Designing an antibody Fv against a type III secretion system chaperone

The target is a type III secretion system chaperone from a Parachlamydiaceae bacterium, or possibly one domain of it. Its site is a helical surface bordered by loops and a little strand.

Target sequence: MLEKLIENLIPDMELGNTKLASEVPGTYAIPLDDGLTVLISEIPNGISLKCSVAPYPKVHEEIFSTQAMLGNLFGQGTRGATLGLSNDGNTLTLTQIIDYNIDYKEFKELLEDFINAVDFWRDEALNHK

Starting binder: VH: DVQLQESGPSLVKPSQTLSLTCSVTGDSSRVGFLSWIRKFPGNRLEYMGYVSILGSTDYNPSLKSRISITRDTSKNQYYLDLNSVTTEDTATYYCANTLLGYWGQGTLVTVSA VL: DIVLTQSPATLSVTPGNSVSLSCRASQSVAGMVHWYQQKSHESPRLLIKFAILRASGIPSRFSGSGSGTDFTLSINSVETEDFGMYFCQQLFSYPHTFGGGTKLEIK

Predicted complex (target, then binder):
Amino acid sequence: MLEKLIENLIPDMELGNTKLASEVPGTYAIPLDDGLTVLISEIPNGISLKCSVAPYPKVHEEIFSTQAMLGNLFGQGTRGATLGLSNDGNTLTLTQIIDYNIDYKEFKELLEDFINAVDFWRDEALNHK
Amino acid sequence: DVQLQESGPSLVKPSQTLSLTCSVTGDSSRVGFLSWIRKFPGNRLEYMGYVSILGSTDYNPSLKSRISITRDTSKNQYYLDLNSVTTEDTATYYCANTLLGYWGQGTLVTVSA
Amino acid sequence: DIVLTQSPATLSVTPGNSVSLSCRASQSVAGMVHWYQQKSHESPRLLIKFAILRASGIPSRFSGSGSGTDFTLSINSVETEDFGMYFCQQLFSYPHTFGGGTKLEIK
């Protein structure tokens, strides 16, 4: 299932010669223009999207963390994705689970929403003062 | 960060096609969701449509039969084509990423015989 | 299409006073409203993201509130540089429509 979705994605993202398969079976690495990578993995309940969005702000981090929690609560900047923190606390992350029972059109729309959320929160994190 | 600049003709005749280009400079690696918006005389804003990083488009239904939004990622350029214009299409046209709040400076297009 | 109704259409204020601008949606848009300022001959400037989040570089006298259908932009102690047009935009469903605007002018 995921393999076919990725095959259809390649021409739409103009990834023709880009190697997408990762060393982990069932996981694909989709490059974004900013040098970021979206990891797309098969999981028992569907498909997982994950991105290491930006370094976590170290200045006024409590204010940024409040904004991130509000972003999760309202869902508008995440639209079903969840902001989080890497295990070492240094990286802002975004993750999402999507239903396995989708066609490519739906997958593409959900991936676009996820990438928009990555862009939004990377901009928020990098511009935080 | 990112700079957006609209270009194209300032005068178009009725029934012709209005064609505009949006050029992205600065931190141009941020290829993304790009929208076209126009501001009519009288300060009304209309969301025209967008093209996404994956090439998907969605158009305002009021324009659906006349509008085309496309992109060329190798040139970091985005294009608006609006067919069969009338004097009611006179407006200032903007390219923007309204999610992030990045806007071009706008270009006034007058439709006049 | 979701219709955003902004009121009042024109708001006259003496600098130093505080104002509130209203944006009402024809159906719930959750918290997915941006507020823009546009001065004469300038592009729109993002003030408030997703109803409540102040954009970078925006003075603290600007604040936003609301959810669902009812949204408010508040400006405490209006300064002369604040005069101009204010628009709300919903980002809940396509097309991402704008309100008709509120003109803030000197009294």
């Amino acid at each position: 299932m995921l393999e076919k979705l990725i095959e259809n994605l390649i021409p739409d993202m103009e990834l023709g010669n880009t190697k997408l398969a990762s060393e982990v079976p069932g996981t694909y690495a989709i490059p974004l223009d900013d040098g970021l990578t979206v990891l797309i993995s098969e999981i028992p309940n569907g498909i997982s999207l994950k991105c290491s969005v930006a370094p976590y702000p170290k200045v006024h981090e409590e204010i940024f963390s409040t904004q991130a929690m509000l972003g999760n609560l309202f869902g508008q900047g995440t639209r079903g994705a969840t902001l989080g923190l890497s295990n070492d606390g240094n990286t802002l992350t975004l993750t999402q689970i999507i239903d396995y029972n989708i066609d490519y059109k739906e997958f593409k729309e959900l991936l676009e929403d996820f990438i928009n959320a990555v862009d939004f929160w990377r901009d928020e994190a990098l511009n935080h003062k | 960060d990112v700079q957006l600049q609209e270009s194209g003709p300032s005068l178009v005749k009725p029934s012709q096609t209005l064609s505009l280009t949006c050029s992205v400079t600065g931190d141009s690696s941020r290829v993304g969701f790009l929208s076209w918006i126009r501001k009519f005389p009288g300060n009304r804003l209309e969301y025209m449509g967008y093209v996404s990083i994956l090439g998907s488009t969605d158009y305002n239904p009021s324009l659906k039969s006349r509008i085309s939004i496309t992109r060329d990622t190798s040139k970091n350029q985005y294009y608006l084509d609006l067919n069969s214009v009338t004097t009611e299409d006179t407006a200032t046209y903007y390219c923007a990423n309204t999610l992030l709040g990045y806007w071009g400076q706008g270009t006034l297009v007058t439709v006049s015989a | 299409d979701i219709v955003l109704t902004q009121s009042p259409a024109t708001l006259s204020v003496t600098p130093g006073n505080s104002v509130s601008l209203s944006c009402r949606a024809s159906q719930s848009v959750a918290g997915m409203v941006h507020w823009y300022q546009q001065k004469s001959h300038e592009s729109p400037r993002l003030l408030i993201k997703f109803a409540i989040l102040r954009a970078s570089g925006i003075p603290s006298r600007f604040s936003g509130s609301g959810s669902g259908t009812d949204f408010t932009l508040s400006i405490n102690s209006v300064e002369t540089e604040d005069f101009g047009m204010y628009f709300c935009q919903q980002l809940f469903s396509y097309p991402h429509t704008f309100g008709g605007g509120t003109k803030l002018e000197i009294k």

Every structure and binding effect here comes from computation, with nothing measured. Binder residues carry H: for the heavy chain or L: for the light chain and are numbered sequentially along each, while target residues have no prefix. Each variant is made from, and compared with, the best design so far, called the template.

Changing H:serine 56 to glutamate likely gives a far poorer binder than the template. The serine, in CDR-H2, hydrogen bonds to Lys108 and Glu112, whereas the variant cannot be placed reliably on the target. Glutamate might suit the lysine, but it probably brings an unwelcome negative charge up against Glu112.

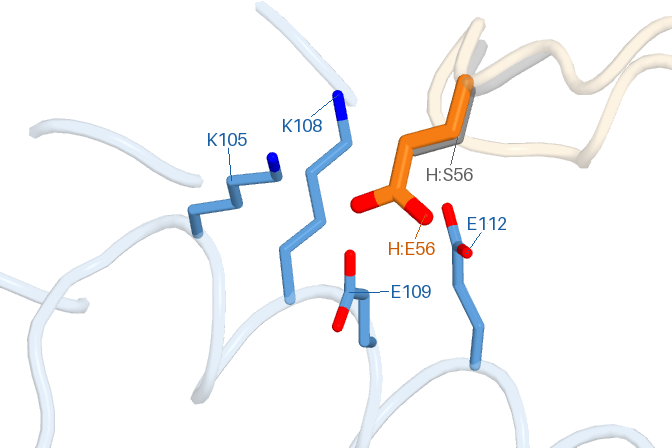
H:serine 56 to glutamate, overlaid on the earlier pose near Lys108 and Glu112, with the old side chain gray, the new one orange and target residues blue. The close-ups each come from a single predicted structure, whose polar contacts are dashed; only those that persist from model to model count as bonds in the text.

When H:leucine 100 to tyrosine is applied, contact with the target should weaken sharply. This CDR-H3 leucine rests against Phe120, and with tyrosine no dependable binding arrangement emerges. The longer, rigid side chain may not fit the space.

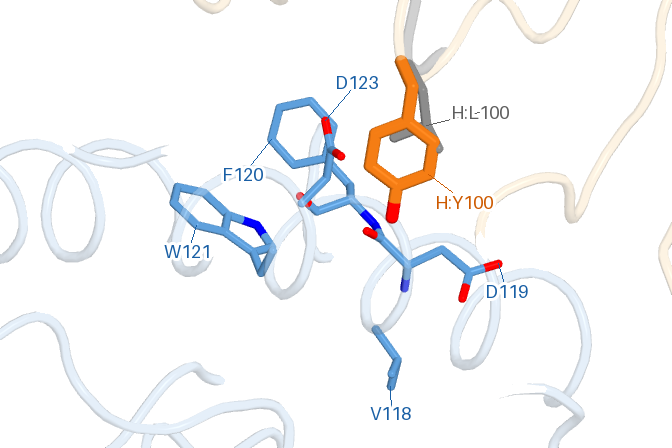
H:leucine 100 to tyrosine, overlaid on the earlier pose near Asp119, Phe120 and Asp123.

The binder is altered by H:serine 29 to methionine, L:isoleucine 52 to valine and L:leucine 91 to arginine. Its predicted grip is thereby greatly loosened. In the template, H:Ser29 hydrogen bonds to Asp34, while L:Ile52 grazes Leu70 and L:Leu91 grazes Arg79. Methionine gives up the hydroxyl and the new arginine could repel Arg79, but the variant's placement is too uncertain to assign blame.

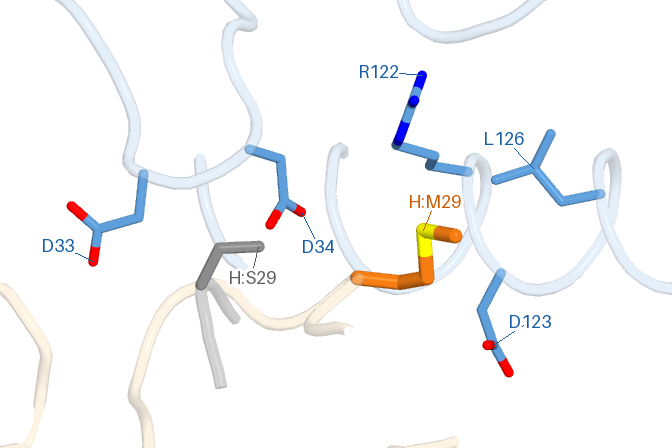
H:serine 29 to methionine, overlaid on the earlier pose near Asp33 and Asp34.

Here is what L:methionine 32 to tyrosine does: it raises predicted affinity. The CDR-L1 methionine simply leans on Arg79. Tyrosine lies against Gly75 and Arg79 and hydrogen bonds to the backbone of both, so a ring with a polar tip seems well suited to this loop. L:Phe50 and L:Ile52 also gain contact with Gln76, and H:Phe33 with Glu112. This variant becomes the template.

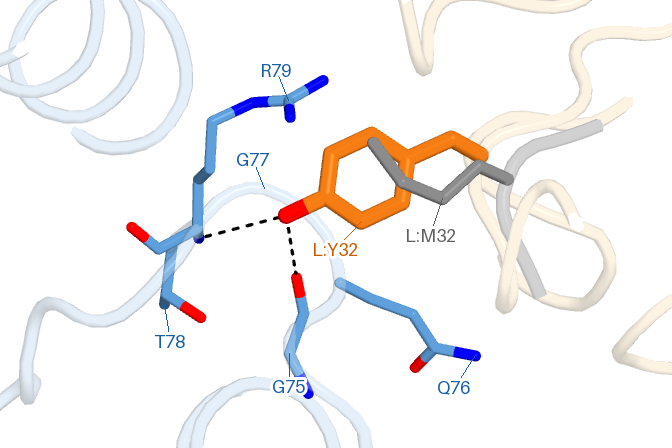
L:methionine 32 to tyrosine beside the target stretch from Gly75 to Arg79.

Combining H:phenylalanine 33 to asparagine, H:serine 56 to tyrosine and L:phenylalanine 92 to glutamine likely gives a poorer binder. H:Asn33 trades the ring's packing against Glu112 and Asn116 for a hydrogen bond to Glu112. H:Tyr56 loses the serine's hydrogen bonds and only brushes Lys108. L:Gln92 keeps the backbone bond to Arg79 and adds another hydrogen bond to it. The polar gains apparently fail to cover the losses, though the edits cannot be weighed separately.

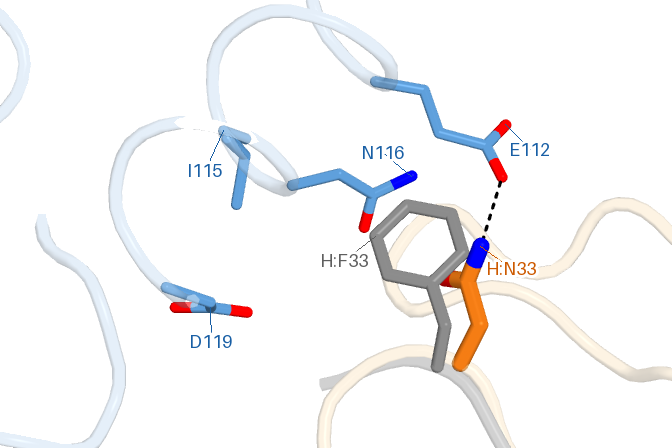
H:phenylalanine 33 to asparagine near Glu112, Ile115 and Asn116.

With H:serine 52 to arginine, binding should weaken. The CDR-H2 serine hydrogen bonds to Glu112, while arginine lies along that residue and forms a salt bridge with Asp113. Around it, H:Phe33 loses Glu112, H:Ile53 loses Ile115 and H:Leu54 loses Leu111, although H:Leu54 gains backbone hydrogen bonds. The long side chain seems to disturb its neighbours' packing.

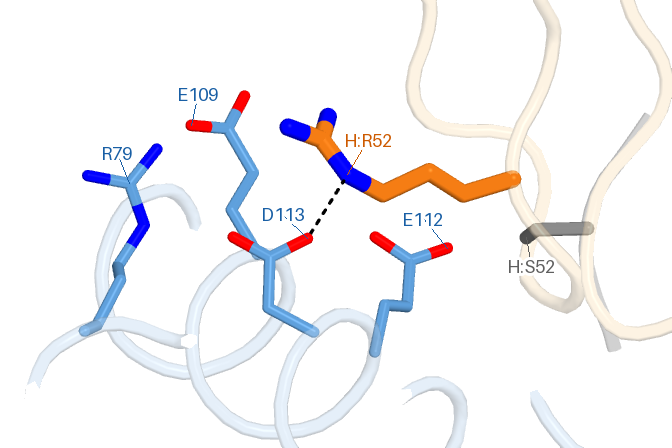
H:serine 52 to arginine near Glu109, Glu112 and Asp113.

The edits H:leucine 99 to tyrosine, L:phenylalanine 92 to arginine and L:serine 93 to leucine together loosen the modelled grip considerably. H:Tyr99 keeps Asn116 but leaves Phe120 for Arg79, to which it hydrogen bonds. L:Arg92 loses the backbone bond to Arg79, and position L:93 has no lasting contact either way. Hydrogen bonds from H:Thr73 to Glu14, L:Tyr32 to Arg79 and L:Phe50 to Gln76 also disappear, suggesting a broad disturbance.

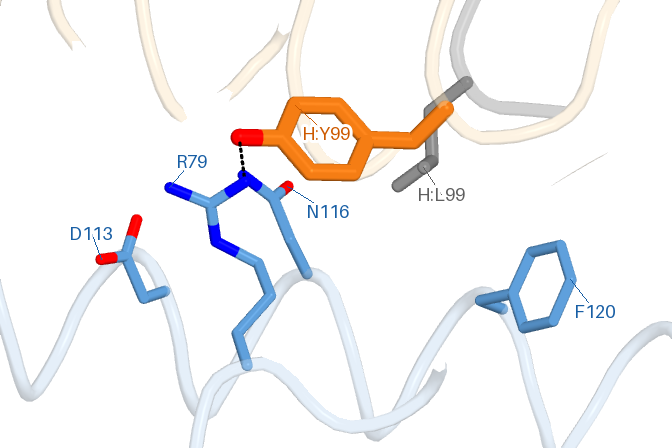
H:leucine 99 to tyrosine near Arg79, Asn116 and Phe120.

Changing H:valine 31 to arginine leaves predicted affinity about where it was. The CDR-H1 valine makes no steady contact, whereas arginine reaches Leu32 and Ile115 and forms salt bridges with Asp34 and Asp119. Losses elsewhere may offset this, since H:Ser56 lets go of Lys108 and H:Tyr102 no longer lies against Asp123. The template is unchanged.

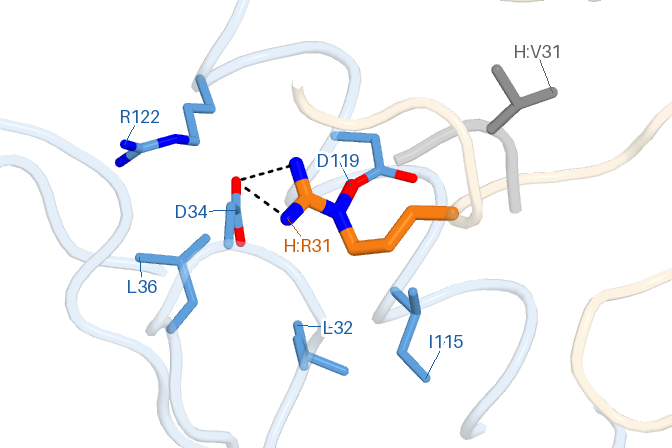
H:valine 31 to arginine near Leu32, Asp34 and Asp119, with the old binder overlaid on the new pose.

A variant with H:leucine 54 to phenylalanine, L:tyrosine 32 to methionine and L:phenylalanine 50 to aspartate is likely a far poorer binder. In the template, H:Leu54 nestles among Leu9, Met13, Lys108, Leu111 and Glu112, L:Tyr32 holds Gly75 and Arg79, and L:Phe50 covers Gln76, Gly77 and Phe120. The variant has no trustworthy placement. Undoing the earlier tyrosine gain probably contributes, but crowding at H:54 or a charge beside Phe120 could matter too.

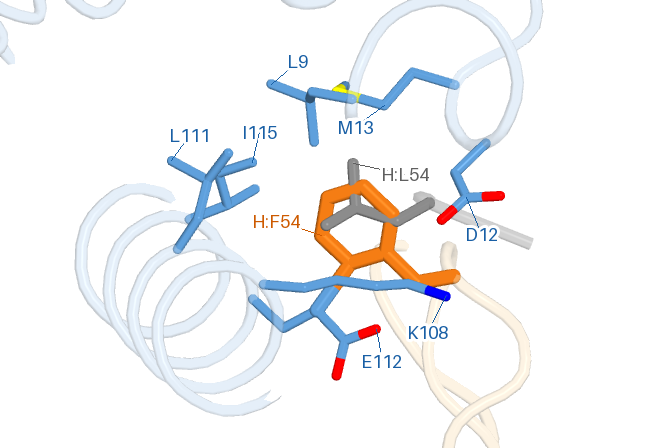
H:leucine 54 to phenylalanine near Leu9, Met13, Lys108 and Leu111.

When L:isoleucine 52 to alanine is applied, binding should stay much the same. The CDR-L2 isoleucine sits against Gln76, which alanine scarcely reaches, so that contact appears to be worth little. The template stays as it is.

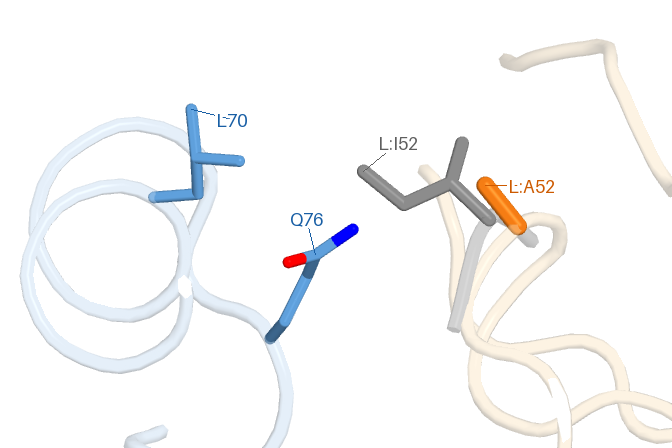
L:isoleucine 52 to alanine near Leu70 and Gln76.

The binder next takes H:valine 31 to arginine, L:isoleucine 52 to alanine and L:leucine 53 to methionine, and its predicted grip tightens. L:Leu53 touches Gln67, whereas the flexible methionine settles among Gln76, Phe120, Trp121 and Glu124. H:Arg31 has no steady contact in this model, and L:Ala52 only skims Gln76. Those two edits are each neutral alone, which hints at the methionine, but it is never tried by itself. All three pass into the template.

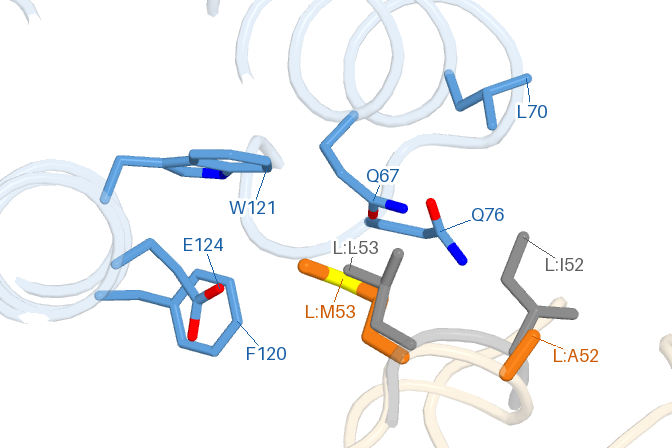
L:leucine 53 to methionine and L:isoleucine 52 to alanine near Gln67, Gln76, Phe120 and Trp121.

On this template, H:serine 52 to arginine lowers predicted affinity. In place of the serine's hydrogen bond and close fit with Glu112, arginine makes salt bridges with Glu112 and Asp113 and bonds to the Glu109 backbone. However, H:Phe33 loses Asn116. Both arginine variants cost that ring a contact, suggesting that small size matters more here than complementary charge.

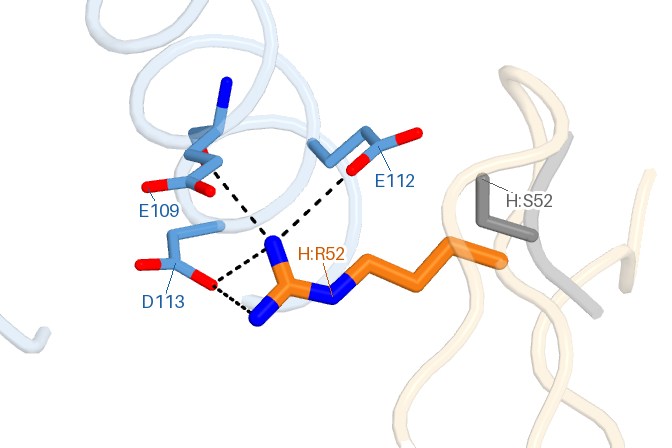
H:serine 52 to arginine beside Glu109, Glu112 and Asp113.

Changing H:leucine 100 to glutamate likely gives a far poorer binder. Leucine lies against Phe120 and Asp123. Glutamate loses the aromatic contact and sits close to Asp119 and Asp123, where like charges presumably repel.

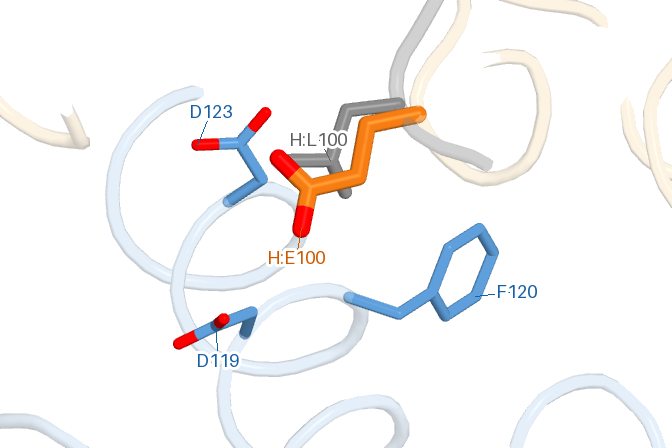
H:leucine 100 to glutamate near Asp119, Phe120 and Asp123.

With L:phenylalanine 50 to tryptophan, binding should persist roughly unchanged. Either ring covers Gln76, Gly77 and Phe120, and the backbone bond to Gln76 survives. L:Tyr32 loses its hydrogen bonds to the loop and L:Met53 loses Trp121, yet no net cost shows, which the contacts do not explain. The template keeps phenylalanine.

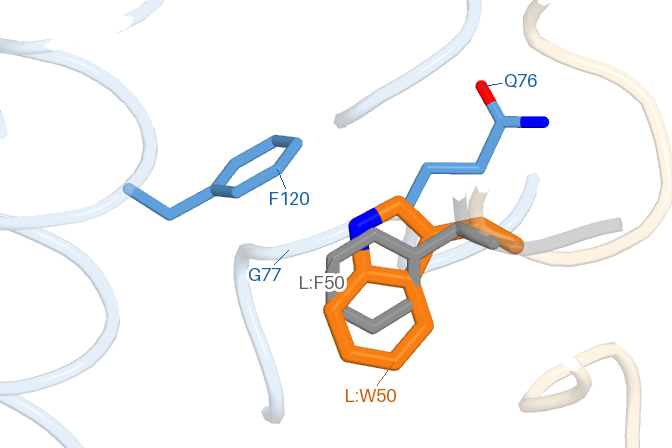
L:phenylalanine 50 to tryptophan near Gln76, Gly77 and Phe120.

The binder is altered by L:glycine 31 to threonine, and its modelled grip is tightened. The CDR-L1 glycine has no lasting contact, while threonine hydrogen bonds to the Phe74 backbone. This plausibly adds an anchor on the loop that L:Tyr32 already holds, at the apparently small price of H:Ser52 no longer pressing against Glu112. The variant becomes the template.

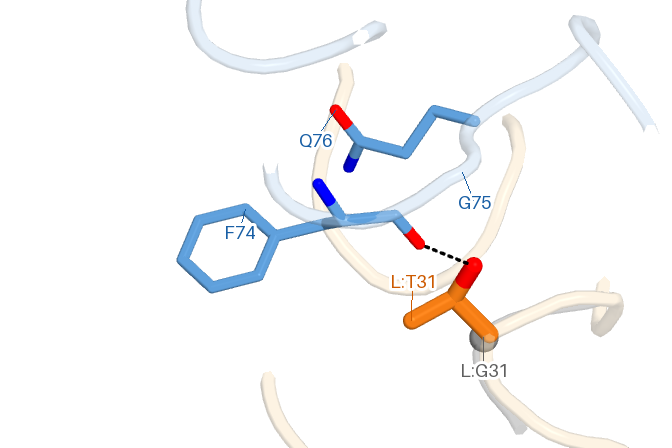
L:glycine 31 to threonine near Phe74, Gly75 and Gln76.

Together, H:aspartate 27 to glycine, H:serine 28 to histidine and H:leucine 100 to glutamate lower predicted affinity. Position H:27 stays clear of the target, and H:His28 exchanges a glancing contact with Asp34 for packing against Leu126. H:Glu100 touches Phe120 this time but again sits near Asp119 and Asp123. Given its effect alone, it is the likeliest cause.

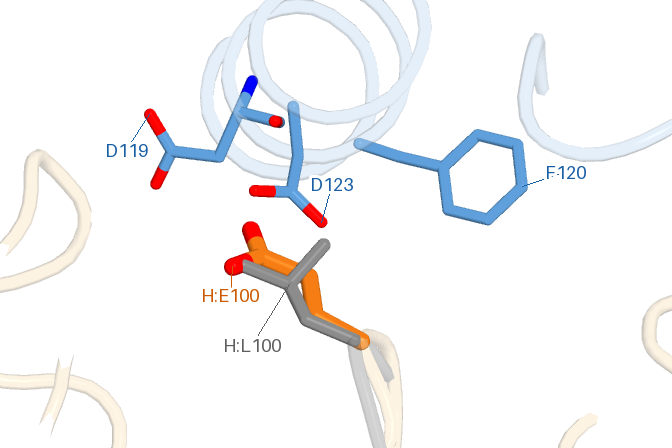
H:leucine 100 to glutamate beside Asp119, Phe120 and Asp123.

A variant with H:serine 29 to lysine, H:arginine 31 to lysine and L:phenylalanine 50 to asparagine is likely a poorer binder. H:Ser29 has no steady contact by now, and lysine there only grazes Asp33 and Asp34. H:Arg31 forms salt bridges with Asp34 and Asp119 in this template, but H:Lys31 makes just a backbone bond to Asp33. L:Asn50 keeps Phe120 but loses Gln76 and Gly77, while L:Thr31 shifts from Phe74 to Gln76 and H:Leu100 leaves Phe120. Any of these changes could contribute.

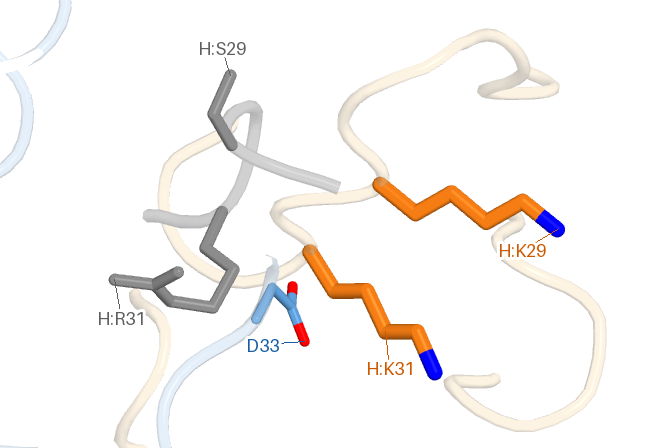
H:arginine 31 to lysine and H:serine 29 to lysine near Asp33, with the old binder overlaid on the new pose.

The best design overall carries H:valine 31 to arginine, L:glycine 31 to threonine, L:methionine 32 to tyrosine, L:isoleucine 52 to alanine and L:leucine 53 to methionine. It is predicted to bind far better than the starting design, and its interface is modelled with confidence.

Final binder: VH: DVQLQESGPSLVKPSQTLSLTCSVTGDSSRRGFLSWIRKFPGNRLEYMGYVSILGSTDYNPSLKSRISITRDTSKNQYYLDLNSVTTEDTATYYCANTLLGYWGQGTLVTVSA VL: DIVLTQSPATLSVTPGNSVSLSCRASQSVATYVHWYQQKSHESPRLLIKFAAMRASGIPSRFSGSGSGTDFTLSINSVETEDFGMYFCQQLFSYPHTFGGGTKLEIK

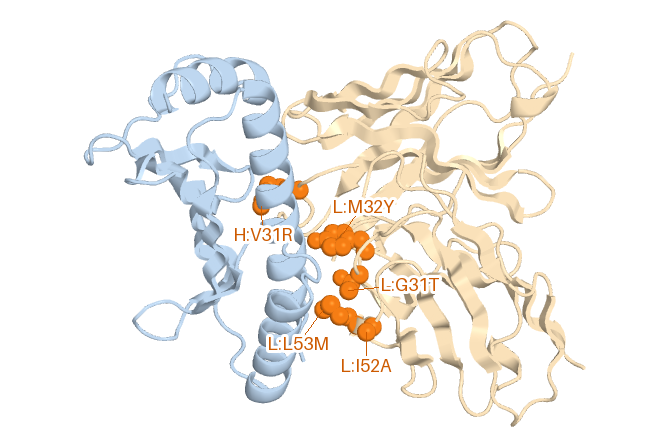
The whole final complex, with the target pale blue, the binder pale orange and side chains that differ from the start as orange spheres.

For this target, the predictions favor side chains that can hydrogen bond to the backbone of the Phe74 to Arg79 loop, with threonine at L:31 and tyrosine at L:32 the best supported. Around Phe120 they favor nonpolar cover: leucines at H:99 and H:100, an aromatic ring at L:50 and probably methionine at L:53. Position L:52 can be small.

Near Glu112, the predictions favor small hydroxyl side chains at H:52 and H:56. The neighbouring packing by H:Phe33, H:Ile53 and H:Leu54 looks worth preserving, though none is tested alone. Arginine at H:31 can pair with Asp34 and Asp119, but shows no predicted benefit by itself.

The predictions disfavor glutamate at H:56 or H:100, both beside acidic target residues, as well as tyrosine at H:100 and arginine at H:52. A new salt bridge or hydrogen bond appears to help only when the packing around it largely survives.